The target is an acetyltransferase from Actinomycetes, or possibly one domain of it, and the binder is an 89-residue minibinder.

Target sequence: MDLTISRVAWDDDDATSLRAAQRAELDLRYCGDTEPGAKPTAADMAAFLVARDADGTPVGCGGIRPLGDRGDGTPWAELKRMYVVPAVRGTGVATAVLRALEETARELGVVDLVLETGPEQPDAMRFYVREGWTEIPRFGAYADSEGSRCYALTLA

Starting binder: MSIDFKIIKIKREDEVTIILTAFFRKGGEIDATIARVDEAKKEADLLKLIEDFREILKEKIEDEESLKVLEEAIERAKEKVKNGEYVEF

Structure prediction before any mutation:
Amino acid sequence: MDLTISRVAWDDDDATSLRAAQRAELDLRYCGDTEPGAKPTAADMAAFLVARDADGTPVGCGGIRPLGDRGDGTPWAELKRMYVVPAVRGTGVATAVLRALEETARELGVVDLVLETGPEQPDAMRFYVREGWTEIPRFGAYADSEGSRCYALTLA
Amino acid sequence: MSIDFKIIKIKREDEVTIILTAFFRKGGEIDATIARVDEAKKEADLLKLIEDFREILKEKIEDEESLKVLEEAIERAKEKVKNGEYVEF
């Protein structure tokens, strides 16, 4: 399968449609929107990526939200809105999108990437562990979100 | 313009997934990213997959200088494979 992975505006039509599809799926799993903290905005995101197949159909996305510097001065960022459509799950498309996000974050000067996933997303937990991410204590707005599972990757 | 390749091999029971990603950069920033996800039974010929990917990438390039950059990047990717320098999961 051939993919074109592009950096797009937050309000890109394909990006908006993919985030809406993700929202609908999460709402079914969690019986509504339970996301802790402020929702991402265009102003918060340093980058948003959309993966399209050879026909130009959007199949996956994800974004990078800078969190500033840690207490030791290390730049860090959160991956947000990581999603692939059901039809391409288990095909390596999610891995391709994740690696493009990591490379984009690296070029933005990010050293530590972090993310959160919920207890109703066991496939996501297995995916990030397989892709070399390590579980970490809950961070930021998730610190008080019982059931949240958080992961990190240090970019080289 | 520069082009960098990332090569990922994922092993599952009886299948191997190869992900070839080309990062096209202008002015130090990623301008375009093209990936090929290929699934093979048990083993993959990485050098052949890189050659097949070259042909797809050539269709995206319209000028002679950029084609020279691509050919150099392809040779670097082949050398990485010969030296075992790819990411494996």

The binder's third strand pairs with the target's first, through backbone hydrogen bonds from Thr33, Ala35 and Val37 to target Ile5, Leu3 and Met1. Its first two strands lie against a target helix, where binder Arg25 forms salt bridges with Glu103 and Glu107. All structures and binding effects here are computed, and none has been measured. Each mutant is made from the current lead, initially this design, and compared with it.

What happens with I8Q, I10H, R12Q and A35I together? Ile8 and Ile10 rest on target Arg99 and Thr95, Arg12 hydrogen-bonds to the target's Gly90 backbone, and Ala35 pairs with target Leu3. By the model, this mutant is far less likely to bind, and it has no reliable placement. Lost hydrophobic contact or crowding at the paired strand could be responsible.

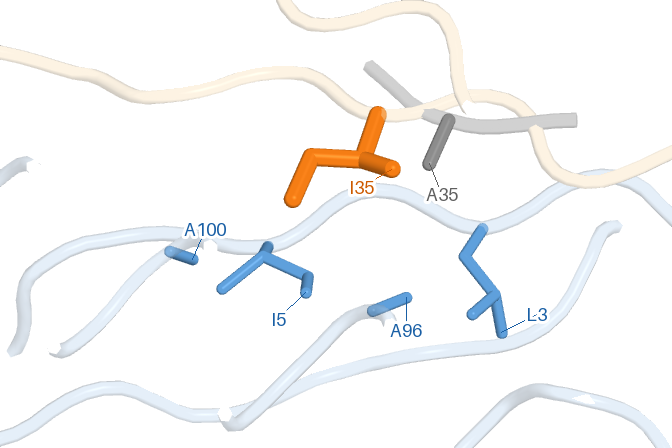
A35I is shown with target Leu3, Ile5, Ala96 and Ala100, with the old side chain gray, the new one orange and the target's residues blue. Dashes in these pictures mark polar contacts in a single prediction; the discussion ignores those that don't recur across predictions.

How about I8T, R12Q and F23T? Ile8 meets target Arg99, Arg12 bonds to target Gly90, and Phe23 covers target Ala100 and Glu103. The modelled likelihood of binding is about unchanged, so the lead stays. Thr8 and Gln12 only graze the target and Thr23 loses contact, suggesting that the original side chains are not essential.

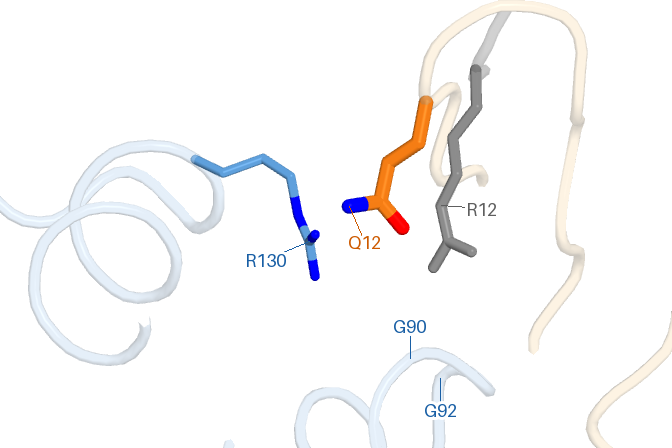
R12Q is shown with target Gly90, Gly92 and Arg130.

Where do I8T, R25H, I34Y and A35D take the design? Besides the Ile8 contact, they alter Arg25, which bridges the target glutamates, and Ile34 and Ala35, both beside target Leu3. Binding becomes far less likely in the model, which cannot place the mutant with confidence. Histidine is shorter than arginine and mostly uncharged, and aspartate brings charge near a leucine, so either might contribute.

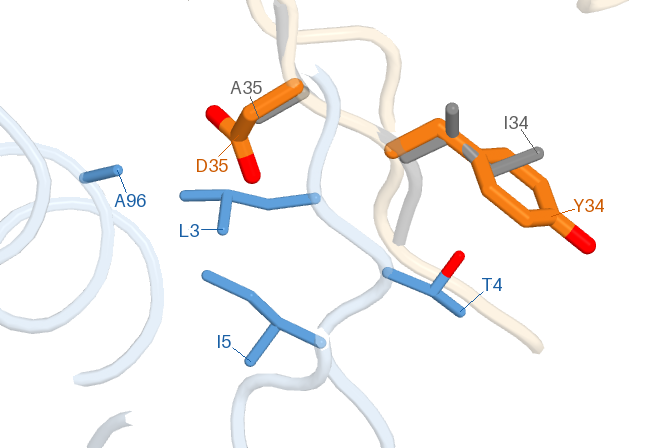
A35D and I34Y appear with target Leu3, Thr4, Ile5 and Ala96.

What follows from R25K, I34T and V37A? Arg25 holds the salt bridges, Ile34 brushes target Leu3, and Val37 pairs with target Met1 while touching Gly92. The model finds this mutant far less likely to bind and settles on no clear arrangement. Lysine keeps the charge, but threonine and alanine favor the hydrophobic contacts along the strand less, a possible cause.

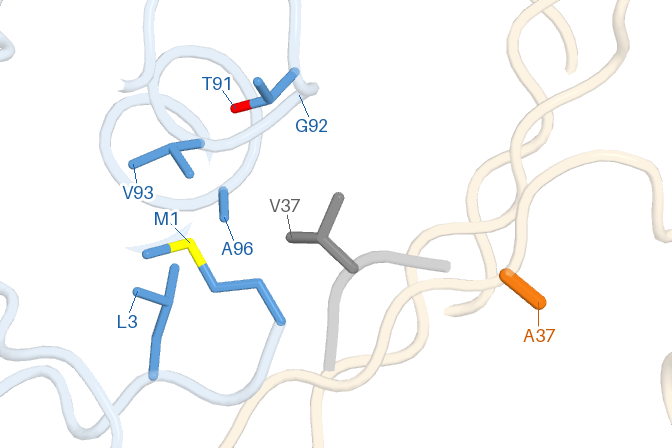
V37A is overlaid on the earlier design's pose, near target Met1, Leu3, Gly92 and Val93.

What do A32I, V37I, D38V and L49V do? Of these positions, only Val37 has lasting target contacts, at Met1 and Gly92. The mutant is more likely to bind, by the model, and becomes the current lead. Ile32 reaches target Thr4, and Ile37 adds target Val93 while keeping its backbone bond. Val38 and Val49 make no lasting contact. Extra hydrophobic surface along the paired strand plausibly helps, though no mutation is tested alone.

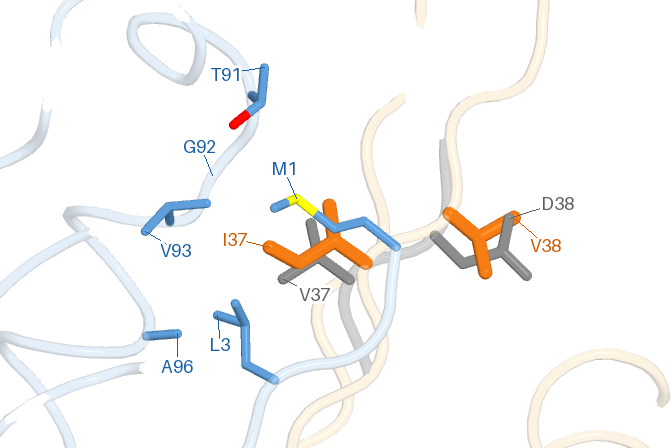
V37I and D38V appear with target Met1, Leu3, Gly92 and Val93.

How does the lead respond to I10L, R36A and I37M? Ile10 now skims target Thr95, Arg36 forms a salt bridge with target Asp2, and Ile37 sits against target Gly92 and Val93. The model makes binding far less likely. Ala36 loses the bridge, and Met37 trades Val93 for target Met1 and Leu3. The missing charge pair or the altered fit may explain the drop.

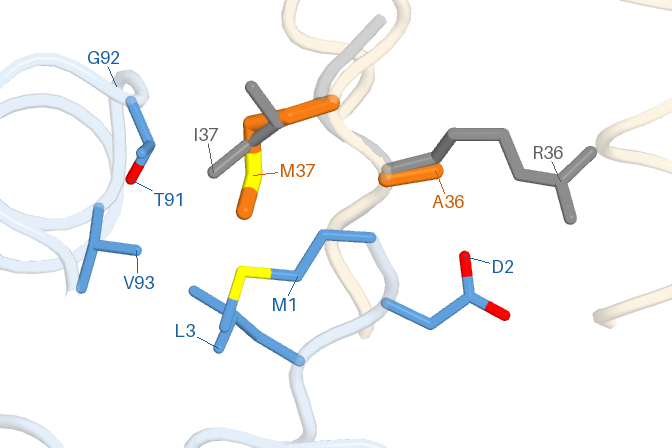
I37M and R36A are shown with target Met1, Asp2, Leu3 and Val93.

What comes of T21L and I56V? Thr21 has no stable target contact, and Ile56 just reaches target Asp2. Predicted binding becomes more likely, and both mutations are carried forward. Leu21 settles against target Ala96 and Arg99, while Val56 still only grazes Asp2. Leucine is the likelier contributor, since it suits alanine's methyl group and arginine's nonpolar stem.

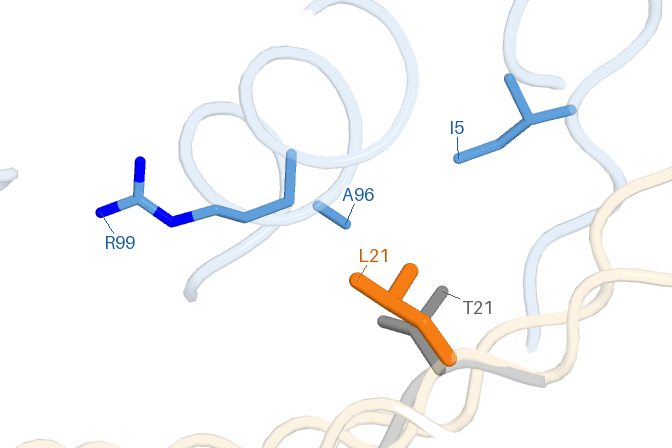
T21L is shown with target Ile5, Ala96 and Arg99.

What about I34T, A35L and I37V? Ile34 now leans on target Thr4, Ala35 pairs with target Leu3, and Ile37 contacts target Met1, Gly92 and Val93. This mutant is far less likely to bind, by the model, with no dependable binding position. Valine at 37 served in the starting design, so suspicion falls more on the bulk of Leu35 or the polarity of Thr34.

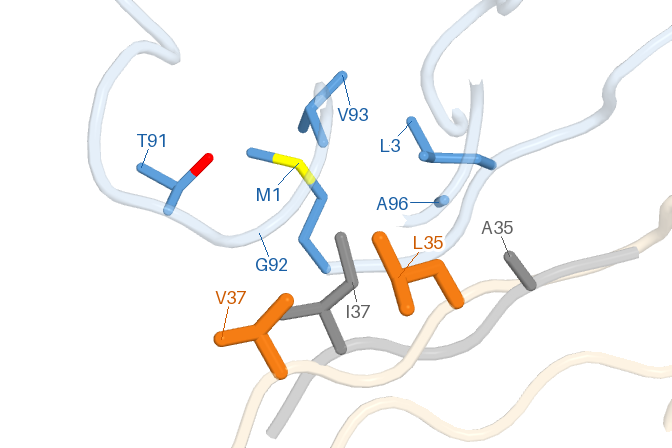
I37V and A35L are overlaid on the earlier design's pose, near target Met1, Leu3, Gly92 and Val93.

How do R25Y, I32G and T33S fare? Arg25 bridges the target glutamates, Ile32 touches target Thr4, and Thr33 pairs with target Ile5. The modelled chance of binding falls steeply, and no convincing complex forms. Tyrosine removes a charge, and glycine and serine favor strands less than the branched residues they replace, so both regions may suffer.

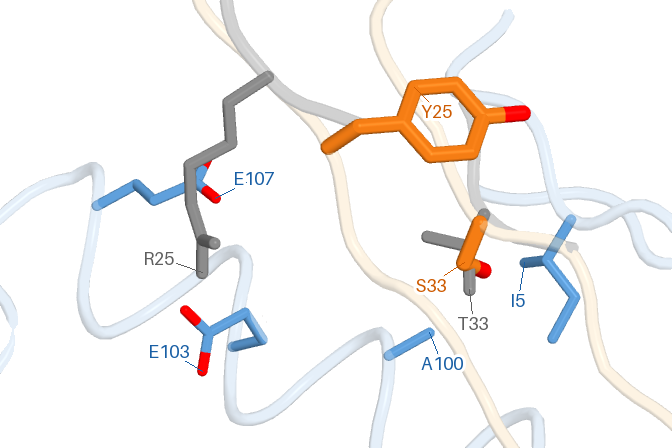
T33S and R25Y appear with target Ile5, Ala100, Glu103 and Glu107.

What is the effect of I10A and L21K? Ile10 lies against target Thr95, and Leu21 against target Ala96 and Arg99. By the model, binding is far less likely, and the placement is uncertain. Alanine offers less surface, and lysine would put a positive charge beside Arg99 on a patch that seems to suit leucine.

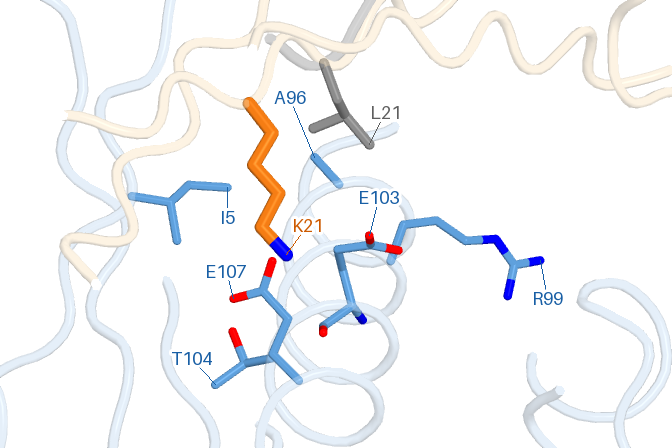
L21K is overlaid on the earlier design's pose, near target Ile5, Ala96 and Arg99.

What do I19A, E29I and R36K bring? Ile19 covers target Gly92 and Thr95, Glu29 brushes target Glu107, and Arg36 bridges to target Asp2. The model rates the mutant less likely to bind. Lys36 keeps the bridge and Ile29 stays peripheral, but Ala19 loses contact, making the missing isoleucine a reasonable suspect.

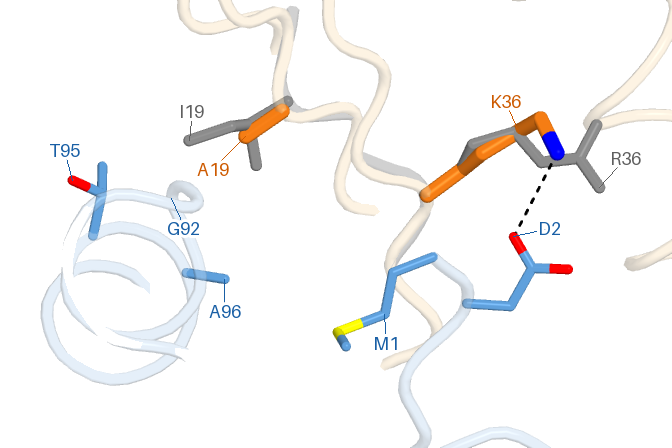
R36K and I19A are shown with target Asp2, Gly92 and Thr95.

And R12Y with I30R? Arg12 bonds to target Gly90 near the like-charged Arg130, while Ile30 touches target Glu103 and Glu107, with a backbone hydrogen bond to the latter. The mutant is about as likely to bind as the lead, by the model, and is not kept. Neither new residue holds on to the target, although Thr33 gains a contact with target Ala100. The old contacts appear dispensable here.

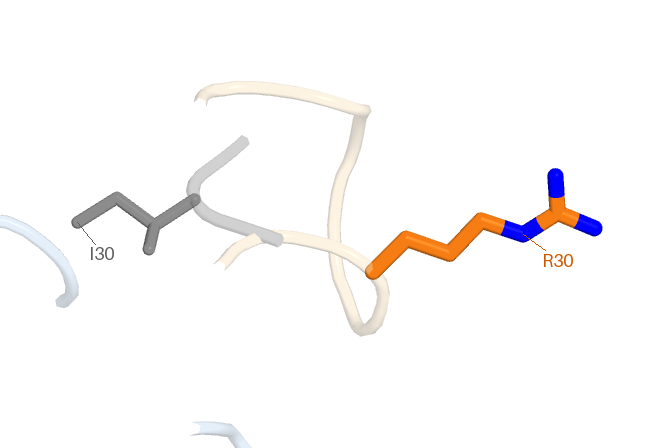
I30R is shown with the old binder overlaid on the new pose and no target residue near enough to draw.

What results from K6Y, R25K, R36K and V56A? Lys6 rests on target Arg99 near Arg106, both arginines form salt bridges, and Val56 skims target Asp2. The model judges binding far less likely. Yet both new lysines keep the bridges, and Tyr6 hydrogen-bonds to target Glu103. Ala56 loses its faint contact and Lys25 lies less snugly on target Glu107, but the contacts do not explain so large a drop.

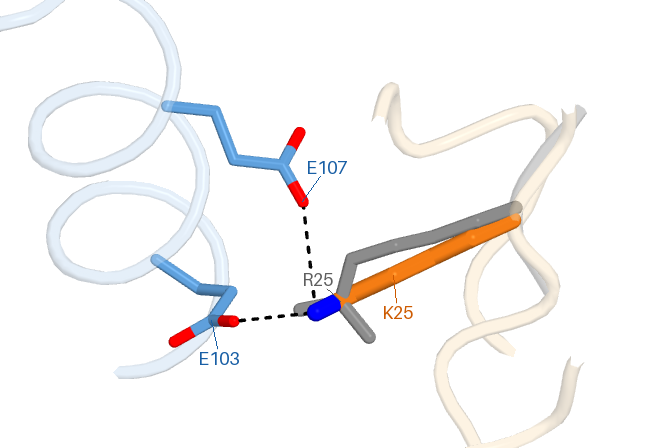
R25K is shown with target Glu103 and Glu107.

How do I8L, E39K and F89K compare? Ile8 touches target Arg99, Glu39 grazes target Gly90, and Phe89 lies against target Arg99, Arg130 and Glu131. By the model, this mutant is more likely to bind, and it takes over as lead. Leu8 keeps the Arg99 contact, Lys39 hydrogen-bonds to the Gly90 backbone and rests on target Thr91, and Lys89 forms a salt bridge with Glu131. These polar links may outweigh the repulsion between Lys89 and Arg99.

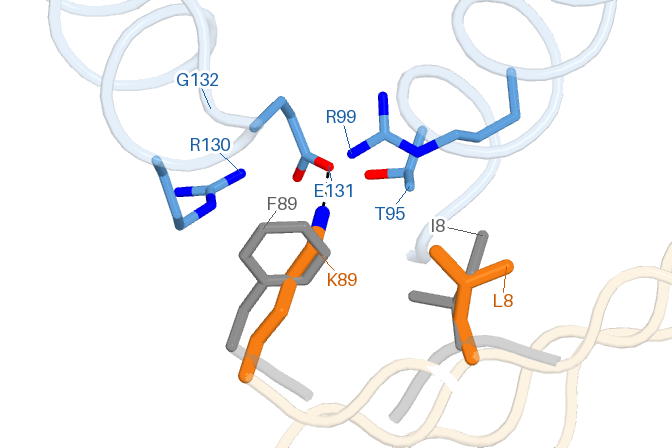
F89K and I8L appear with target Thr95, Arg99, Arg130 and Glu131.

What changes with I32V and A35N? Ile32 meets target Thr4, and Ala35 pairs with target Leu3. Binding is predicted to be less likely. Asn35 keeps the pairing and adds a hydrogen bond to the Leu3 backbone, but Val32 only brushes the target. Ile34 also loses target Thr4, and Leu21 loses target Arg99. The added bond apparently cannot repay the looser fit.

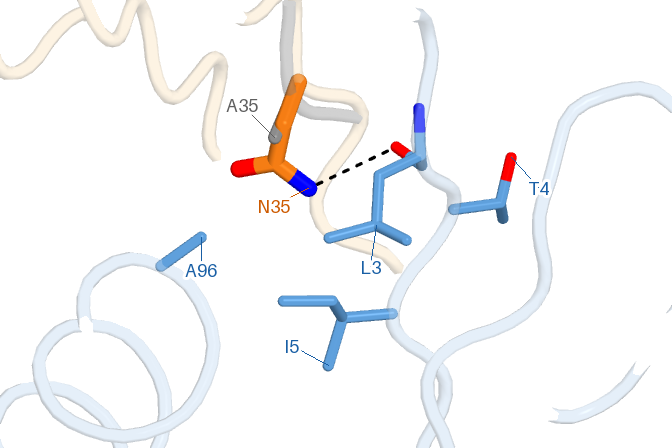
A35N is shown with target Leu3, Thr4, Ile5 and Ala96.

What happens with R12W, F23W and I30K? Arg12 now lies against target Arg130, Phe23 against target Glu103, and Ile30 against both Glu103 and Glu107. The mutant is far less likely to bind, by the model. Trp23 still touches Glu103, but Trp12 and Lys30 lose contact, and Arg25 and Ile32 fit less closely. Similar losses at 12 and 30 were tolerated earlier, so the bulky Trp23 may be disturbing the fit.

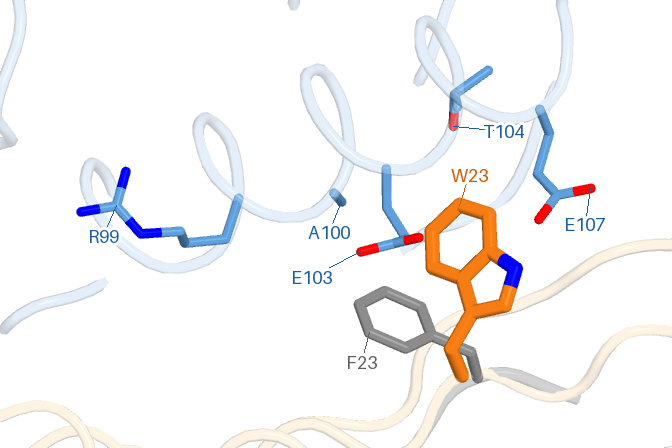
F23W appears with target Arg99, Ala100, Glu103 and Glu107.

Where do R25F and E29I leave things? Arg25 bridges target Glu103 and Glu107, while Glu29 skims target Arg7 and Glu107. The model makes this mutant far less likely to bind. Phe25 has no lasting contact, Ile29 only grazes Arg7, and Lys89 loses its bridge to target Glu131. Removing the charge that faces the glutamates is the probable cause.

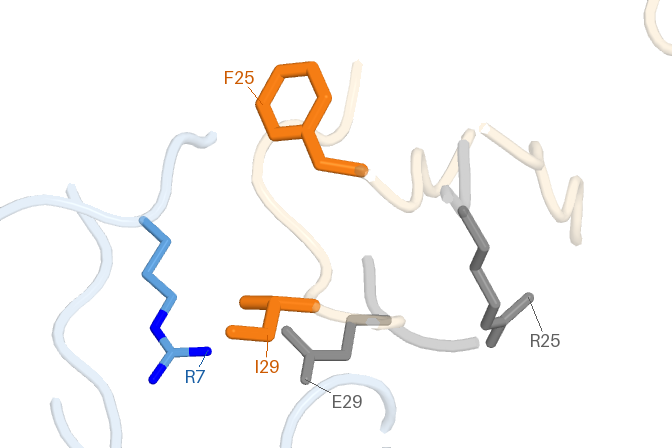
R25F and E29I are shown near target Arg7, with the old binder overlaid on the new pose.

The best design overall is the current lead, carrying I8L, T21L, A32I, V37I, D38V, E39K, L49V, I56V and F89K. The model places it confidently and finds it far more likely to bind than the starting design.

Final binder: MSIDFKILKIKREDEVTIILLAFFRKGGEIDITIARIVKAKKEADLLKVIEDFREVLKEKIEDEESLKVLEEAIERAKEKVKNGEYVEK

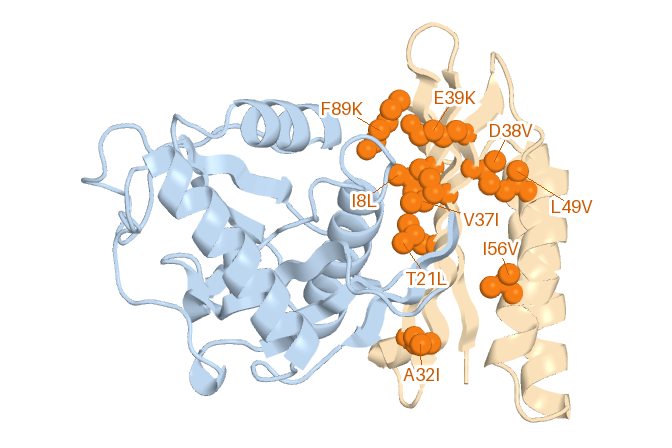
The final complex shows the target in pale blue, the binder in pale orange and the side chains that differ from the start as orange spheres.

The predictions favor a binder strand paired with target Met1 to Ile5, with isoleucines at binder positions 32, 34 and 37, a small alanine at 35, and Arg36 facing target Asp2. Against the target helix they favor hydrophobic Ile10, Ile19 and Leu21, along with Arg25 for target Glu103 and Glu107. Every mutant replacing Arg25 fares far worse in the model, even with lysine, though each carries other mutations too. At the edges, lysines at binder positions 39 and 89 appear to suit the target's Gly90 backbone and Glu131.

Binder positions 8, 12, 23 and 30 tolerate some substitutions. The predictions argue against larger residues at 35, charge at 21, trimming the hydrophobic side chains along the paired strand and giving up either salt-bridging arginine. Because the mutations come in groups, these preferences remain inferences.